An arginine projects from a helix of this target, a flavin reductase family protein from Actinomycetes, offering a binder both a positive charge and a long hydrocarbon stem. Nearby are an aromatic loop, a short strand and more arginines.

Target sequence: MHSSAEKENMYLVPLASDPATLRRVFGHYPSGVAAIAATIQGEDFVLISSSFTVGVSFEPPLVLFSVQKSSQSWPSLRQAQHLGVSVLGNEQGSLCRQLSGERETRFSNVPLKRTETDALFFSGASIWLDCSVYATHEAGDHDVIVLQVHSVMSDHDLDPLVYHGSRFRPLN

Starting design, an 82-residue minibinder: SLELGKSVIVKASLHGPESDFAFWFVDVDFVLDGKEYEDEFLLPKDAVNNSAEVEINGDQFLAEVLGMDNKTIELKLRKILR

This is the structural model for those sequences.
Amino acid sequence: MHSSAEKENMYLVPLASDPATLRRVFGHYPSGVAAIAATIQGEDFVLISSSFTVGVSFEPPLVLFSVQKSSQSWPSLRQAQHLGVSVLGNEQGSLCRQLSGERETRFSNVPLKRTETDALFFSGASIWLDCSVYATHEAGDHDVIVLQVHSVMSDHDLDPLVYHGSRFRPLN
Amino acid sequence: SLELGKSVIVKASLHGPESDFAFWFVDVDFVLDGKEYEDEFLLPKDAVNNSAEVEINGDQFLAEVLGMDNKTIELKLRKILR
């Protein structure tokens, strides 16, 4: 009987009846954390995405993320010849906090790697992907940005940073 | 369905209000039922018009935004018992 009662409490909820439900449900989905960065006309730009996904295609090698149409950084970043993608490591939660801060101190003392195409990579990340924009697709209040991967580096000794339940989580 | 307990109104530090990240860093420091809570969590920006479930020092809370400015956010935090 108690098992049956538990089953009766598990049901689909229409989004119109509880607008907060979607945010609670999506917050339960674990994601990686990626920094997308480049230098544009001498100024460094970054955005942090929890929607980054690999394996969109292998031939050509494609990855993607989504960005709000209201993004202040994406109009600048989309001009880049190449975008540096850093899939952050588990010790880089404080870097995310700093990169979300004031523009004038956002990059202060941050160990960066720069390329000849002005892509930016963050030292300590578990994966670096040197990318360019392959396609852009509208998706409601976001745009889906498909990136083509040109070169890669990874450090398999580093656990990734995970976003889940409104927090950064360790794997263990 | 949530089973809710006591609540507290907290004025917390807000970090990154002008970034275009999908979330804000929120630093809280408060006491509820004799337990001290001092933690940081990542509040989705969409919580302004809704509530969000957050974890603070291992306990779950339903967070409702009551107001905010560039440096602070006022939250009603209601402990989730189940």

Nothing here has been tested at the bench: all structures and effects on binding are a model's predictions.

That arginine is the target's Arg97. The starting binder lays its strands against this residue and the target's Tyr163 to Arg169 loop, while its own loops reach the target's Ile48, Ser73 and Arg23. Each variant edits the binder and is compared with the baseline, the best design so far.

What follows from changing phenylalanine 41 to histidine, in the third strand?

Result: The edit is predicted to be harmful, and no reliable pose emerges. Phe41 only grazes the target's Ser166 and Arg167, so lost contact explains little. A more polar ring may unsettle the binder's own strand.

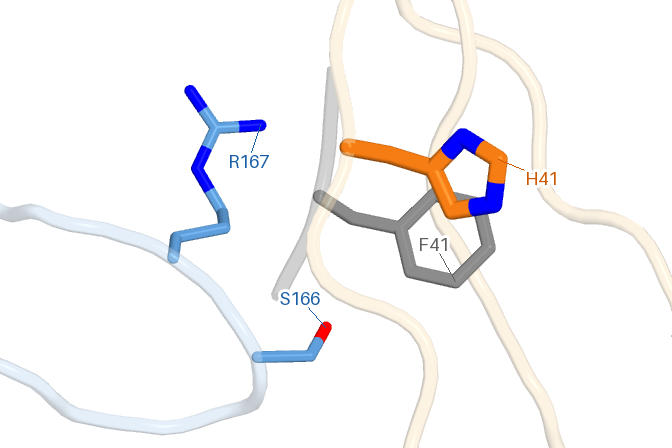
Phenylalanine 41 to histidine near the target's Ser166 and Arg167, with the old side chain gray, the new one orange and target residues blue. Each close-up shows one of several predicted models, with close polar atoms joined by dashes; the text counts only contacts that most of the models share.

How does the binder fare with glutamate 18 to aspartate, in a loop, and phenylalanine 23 to leucine, in the second strand?

Result: Predicted affinity rises, and both edits enter the baseline. Leu23 keeps the hydrophobic contact with the target's Tyr163, while Asp18 brushes the target's Gln72 where glutamate had no steady partner. The binder's Asp20 gains a hydrogen bond to the target's Ser73, and its Phe21 reaches the target's Cys96. The loop may sit better, though neither edit can be credited alone.

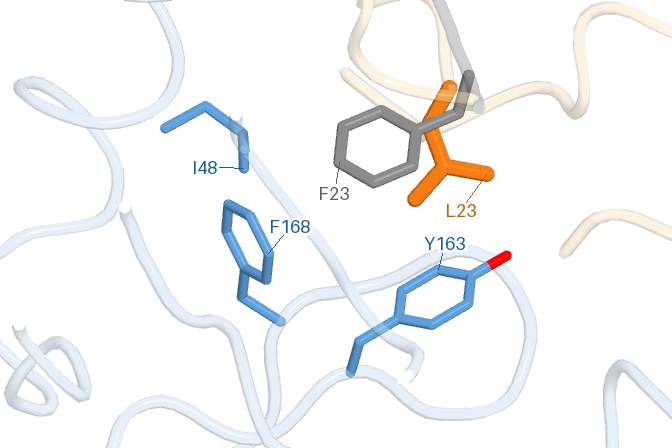
Phenylalanine 23 to leucine, with the target's Ile48, Tyr163 and Phe168.

What about serine 19 to histidine, in that loop, with phenylalanine 25 to aspartate, in the second strand?

Result: Predicted affinity falls steeply, and the binder's placement becomes uncertain. In the baseline, Ser19 rests against the target's Ser100, and Phe25 covers the target's Cys96, Arg97 and Phe168. A carboxylate would suit that largely nonpolar patch poorly, and histidine may also crowd the loop.

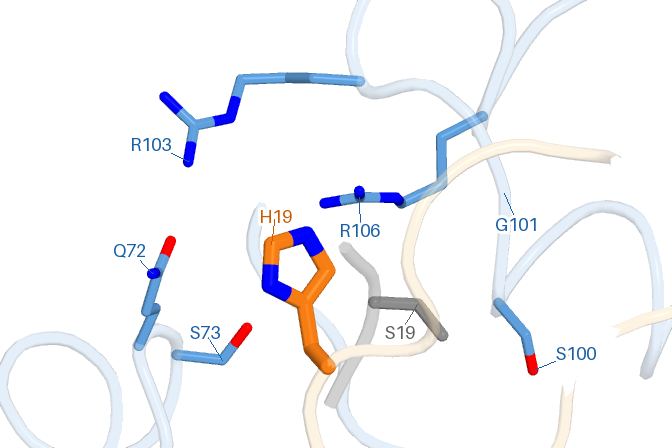
Serine 19 to histidine, with the target's Ser100, Gly101 and Arg106 among the surrounding residues.

What happens with phenylalanine 25 to leucine and glutamate 55 to aspartate, the latter in the fourth strand?

Result: The pair is predicted to be very harmful, leaving no dependable pose. Glu55 normally forms a salt bridge with the target's Arg169 and lies along its Arg167. Both edits keep the chemical class but reduce the size, so either side chain may fall short of its partners.

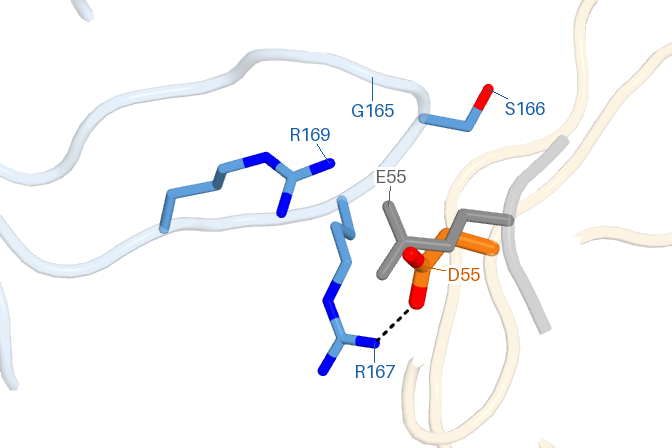
Glutamate 55 to aspartate beside the target's Ser166, Arg167 and Arg169.

How do serine 19 to aspartate and leucine 42 to methionine, in the third strand, affect binding?

Result: Predicted affinity falls. Met42 keeps leucine's contacts with the target's Tyr163, Ser166, Arg167 and Phe168, including the main-chain bond to Ser166. Asp19 leaves the target's Ser100 and only skims its Gln68, Ser71 and Gln72. The binder's Asp46 also loses its salt bridge to the target's Arg23, suggesting a wider shift that either edit could cause.

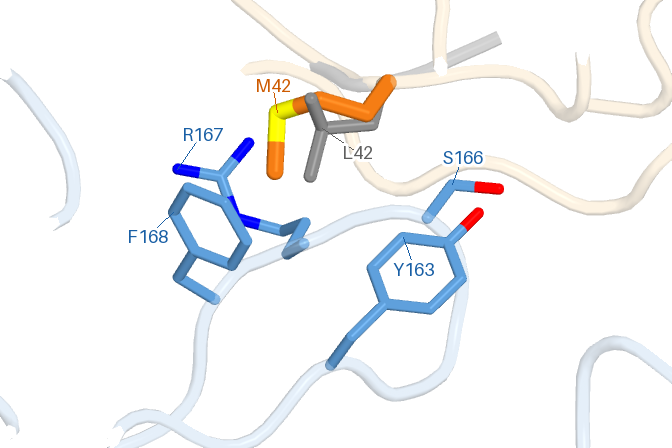
Leucine 42 to methionine among the target's Tyr163, Ser166, Arg167 and Phe168.

What comes of valine 31 to glutamate, in the second strand, with serine 51 to threonine, in a loop?

Result: The pair is predicted to be harmless, about level with the baseline, which stays unchanged. Position 31 has no lasting target contact in either form. Thr51 skims the target's Ala20, as serine does, and now its Arg23. The binder's Glu53 slips off the target's Arg24 at no evident cost.

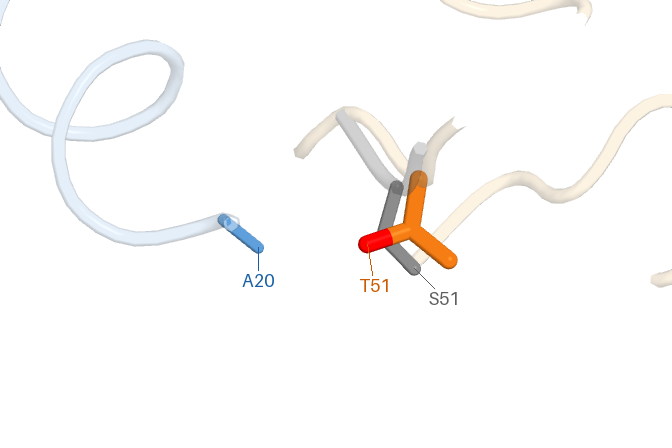
Serine 51 to threonine near the target's Ala20.

What does leucine 23 to aspartate do by itself?

Result: Predicted affinity falls sharply, with no trustworthy pose. Leu23 lies against the ring of the target's Tyr163. Aspartate probably fails there because it offers less nonpolar surface and brings a charge that is costly to take out of water.

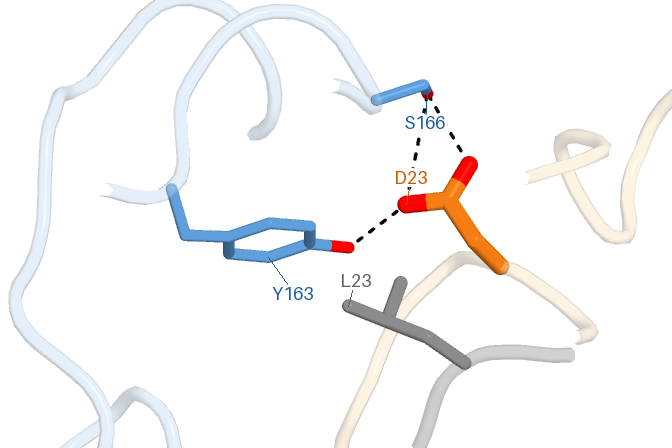
Leucine 23 to aspartate by the target's Tyr163 and Ser166.

And tryptophan 24 to tyrosine, in the second strand, with valine 54 to alanine, in the fourth?

Result: This variant is predicted to be helpful and becomes the baseline. Neither residue at 24 holds a target contact, and Ala54 touches the target's Ser166 more lightly than valine. Farther off, the backbone of the binder's Asp18 gains a hydrogen bond to the target's Arg106, though its side chain nears the like charge of the target's Glu102. The local contacts do not explain the gain.

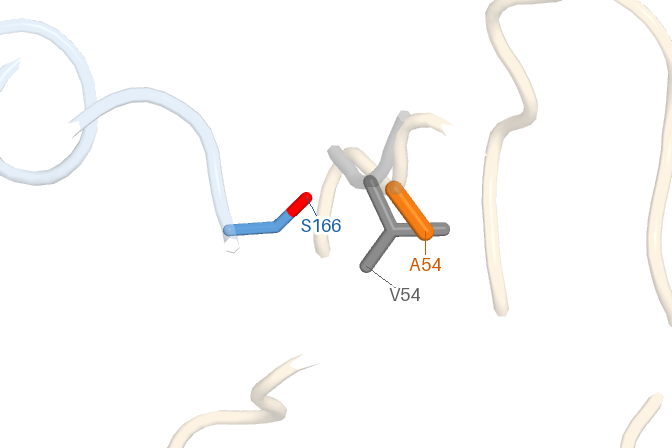
Valine 54 to alanine next to the target's Ser166.

What if leucine 23 to phenylalanine and alanine 54 to valine restore two starting residues?

Result: Predicted affinity falls. Phe23 adds the target's Phe168 to its Tyr163 contact, and Val54 presses on the target's Ser166 again. Yet the binder's loop at 18 to 20 loses hydrogen bonds to the target's Arg106, Ser100 and Gln72, even as it gains some packing. The extra bulk may shift that loop unfavorably.

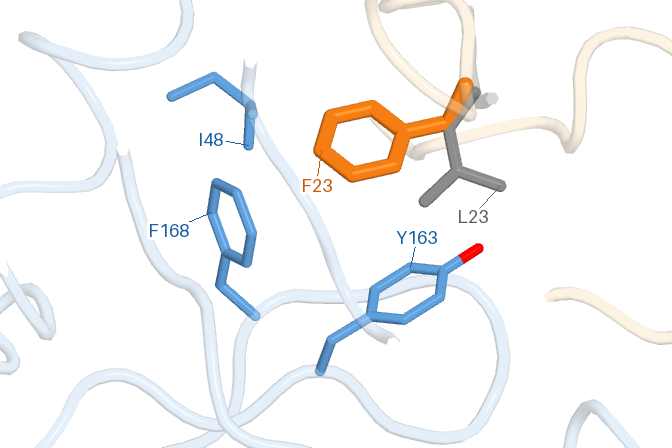
Leucine 23 to phenylalanine, with the target's Ile48, Tyr163 and Phe168.

What is the effect of serine 19 to glycine alone?

Result: Predicted affinity rises greatly, and Gly19 joins the baseline. Serine touches the target's Ser100 and bonds to its backbone; glycine makes a direct bond between the main chains. The binder's Asp20 now also meets the target's Leu47 and Ser73 and pairs backbones with its Ile48. Having no side chain probably lets the loop bend and settle closer, consistent with the setbacks when histidine or aspartate occupies this position.

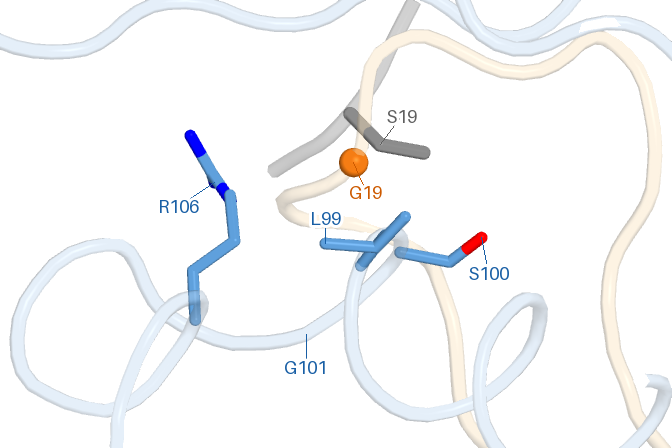
Serine 19 to glycine by the target's Leu99, Ser100, Gly101 and Arg106.

How does the design respond to phenylalanine 21 to leucine and serine 51 to phenylalanine, both in loops?

Result: Together they are predicted to be very harmful. Phe21 spans the target's Ile48 and Cys96, whereas Leu21 reaches only Ile48, and the binder's Asp20 loses a hydrogen bond to the target's Ser73. Phe51 leans on the target's Ala20, which serine merely grazes. A poorly filled hydrophobic space at 21 is plausible, but bulk at 51 may contribute.

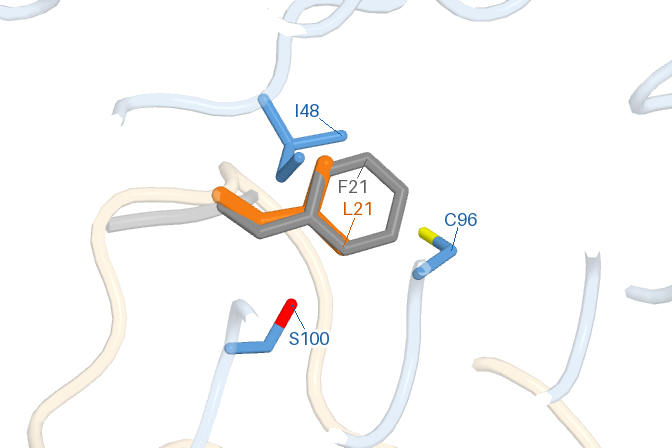
Phenylalanine 21 to leucine near the target's Ile48, Cys96 and Ser100.

What about histidine 15 to phenylalanine, in the first strand, alongside serine 51 to threonine?

Result: Predicted affinity falls. His15 lies on the target's Arg97 and hydrogen-bonds to its backbone. Phe15 touches Arg97 and the target's Gly101 but cannot form that bond. Thr51 again makes only glancing contact and appeared in a harmless pair earlier, so the missing bond is the likelier, though unproven, cause.

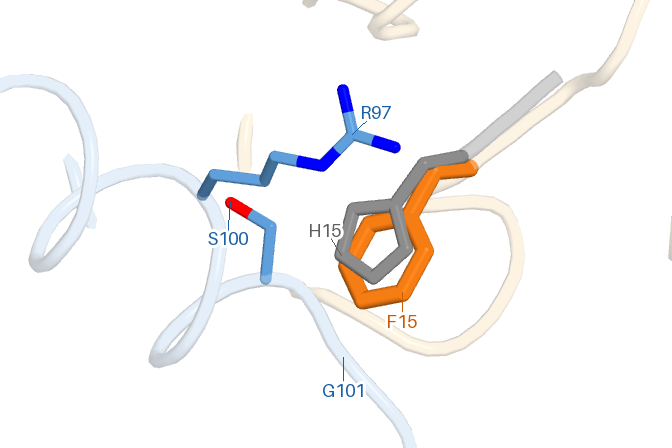
Histidine 15 to phenylalanine beside the target's Arg97, Ser100 and Gly101.

What follows from aspartate 18 to threonine with leucine 23 to alanine?

Result: There is a large fall in predicted affinity. Thr18 keeps the backbone bond to the target's Arg106 and removes the like-charge encounter with its Glu102, along with the packing there. Ala23 hardly reaches the target's Tyr163. Losing that hydrophobic contact may outweigh any electrostatic relief, although the edits are not separated.

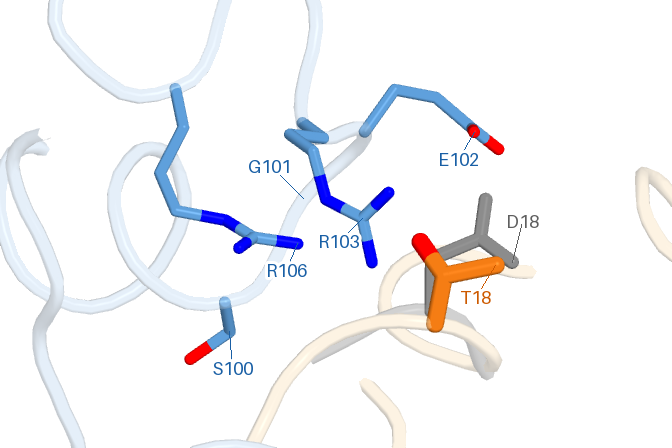
Aspartate 18 to threonine, with the target's Glu102 and Arg106 among nearby residues.

How do proline 44 to isoleucine, in the third strand, and serine 51 to tyrosine fare?

Result: The variant is predicted to be very harmful, and its pose is unreliable. Pro44 only brushes the target's Tyr163, and Ser51 its Ala20 and Arg24, so the old contacts explain little. Proline may shape the binder's backbone, or a large ring may fit badly at 51.

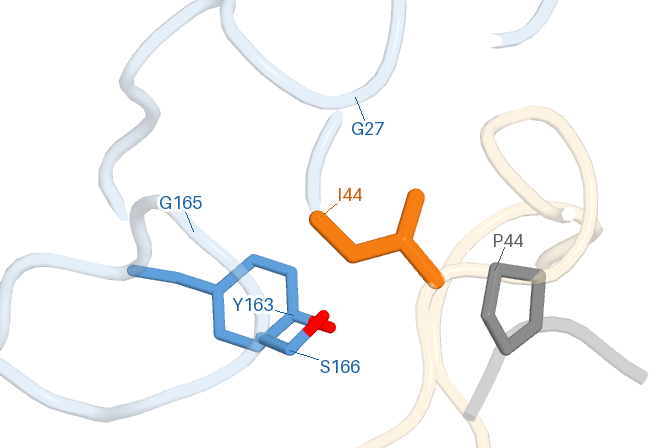
Proline 44 to isoleucine near the target's Gly27, Tyr163, Gly165 and Ser166.

What happens with phenylalanine 25 to tyrosine and aspartate 46 to glutamate, the latter in a loop?

Result: Predicted affinity falls a long way. Tyr25 keeps the target's Cys96, Arg97 and Phe168 and adds a hydrogen bond to the Arg97 backbone. Glu46 retains a backbone bond to the target's Arg23 but gives up aspartate's salt bridge and packing there, bonding instead to the target's Gln68. The new bonds may not repay the lost ion pair or the burial of a hydroxyl.

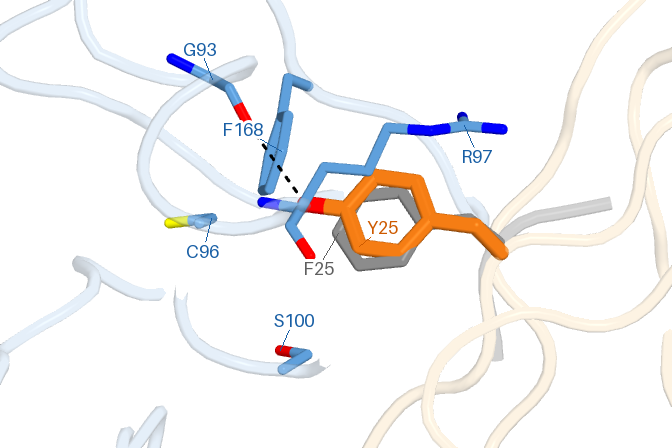
Phenylalanine 25 to tyrosine, with the target's Cys96, Arg97 and Phe168 among its neighbors.

And aspartate 39 to glutamate, in the third strand, with aspartate 46 to tryptophan?

Result: These edits are predicted to be strongly harmful. Glu39 keeps the charge but loses the salt bridge to the target's Arg167, with which the binder's Glu40 and Glu55 also lose backbone bonds. Trp46 lies against the target's Arg23 without aspartate's salt bridge or backbone bond. These arginines seem to need precisely placed acids.

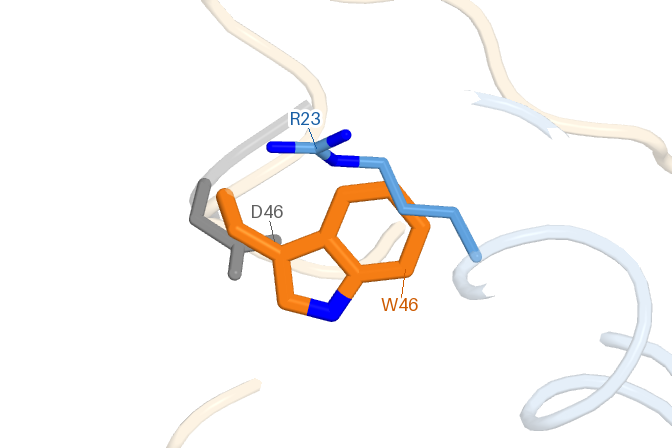
Aspartate 46 to tryptophan against the target's Arg23.

What comes of phenylalanine 25 to histidine with glutamate 53 to lysine, in the fourth strand?

Result: Predicted affinity falls heavily. His25 meets the same target residues as phenylalanine, but with a smaller, more polar ring. Lys53 still touches the target's Arg24, now placing positive charge beside positive charge. Either could be costly, and the binder's Asp18 also loses hold of the target's Glu102 and Arg106.

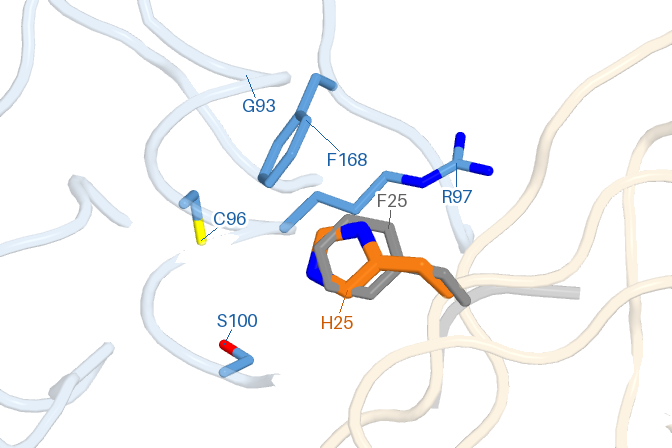
Phenylalanine 25 to histidine, with the target's Cys96, Arg97, Ser100 and Phe168.

How does the binder take proline 44 to aspartate with asparagine 50 to proline, in a loop?

Result: The pair is predicted to be harmful. Asp44 trades a faint contact with the target's Tyr163 for one with its Arg23, while Pro50 keeps asparagine's contact with the target's Ala20. The binder's Asp46 loses its salt bridge to Arg23, perhaps because removing one proline and adding another reshapes the intervening loop.

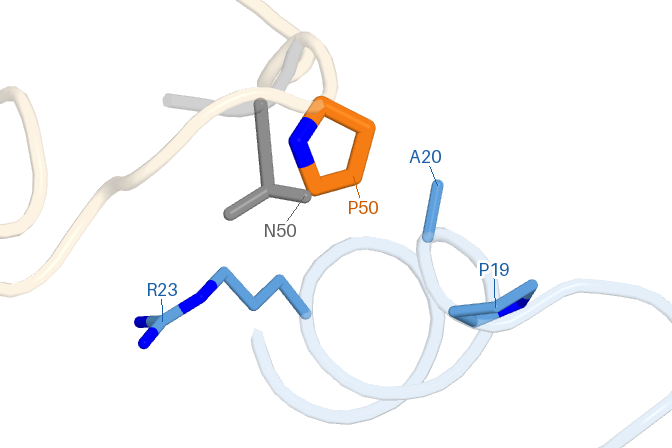
Asparagine 50 to proline near the target's Pro19, Ala20 and Arg23.

The best design overall carries glutamate 18 to aspartate, serine 19 to glycine, phenylalanine 23 to leucine, tryptophan 24 to tyrosine and valine 54 to alanine. Its predicted affinity is far above the starting design's, and its interface is modelled with confidence.

Final sequence: SLELGKSVIVKASLHGPDGDFALYFVDVDFVLDGKEYEDEFLLPKDAVNNSAEAEINGDQFLAEVLGMDNKTIELKLRKILR

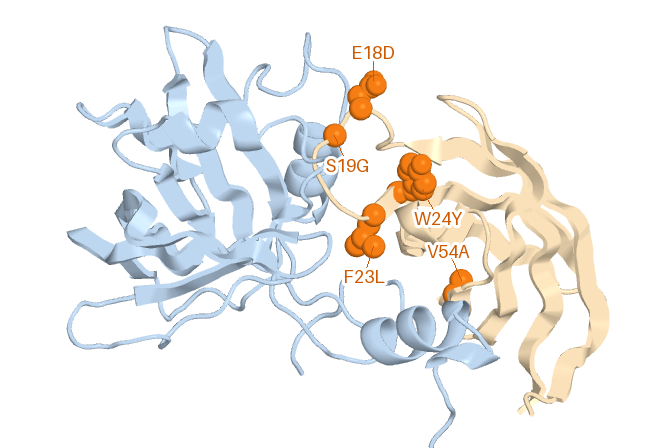
The whole final complex, with the target pale blue, the binder pale orange and side chains that differ from the start as orange spheres.

For this target, the predictions favor a hydrophobic center: binder Phe21 against Ile48 and Cys96, Leu23 against Tyr163, Phe25 over Cys96, Arg97 and Phe168, and Leu42 along the target's aromatic loop. They favor glycine at binder position 19, bringing the backbone close to the target's Ser100 and Asp20 close to its Ile48 and Ser73, and a hydrogen-bonding histidine at 15.

Around that center, they favor acids matched to the target's arginines: binder Asp27 and Glu40 for Arg97, Asp39 for Arg167, Asp46 for Arg23, Glu53 near Arg24 and Glu55 for Arg169. They disfavor charge at binder position 23 and histidine at 41. On the weaker evidence of paired edits, they also disfavor replacing Phe21, Phe25 or Pro44, shrinking Leu23, placing large rings at 51, and changing the length of the acids at 39, 46 and 55.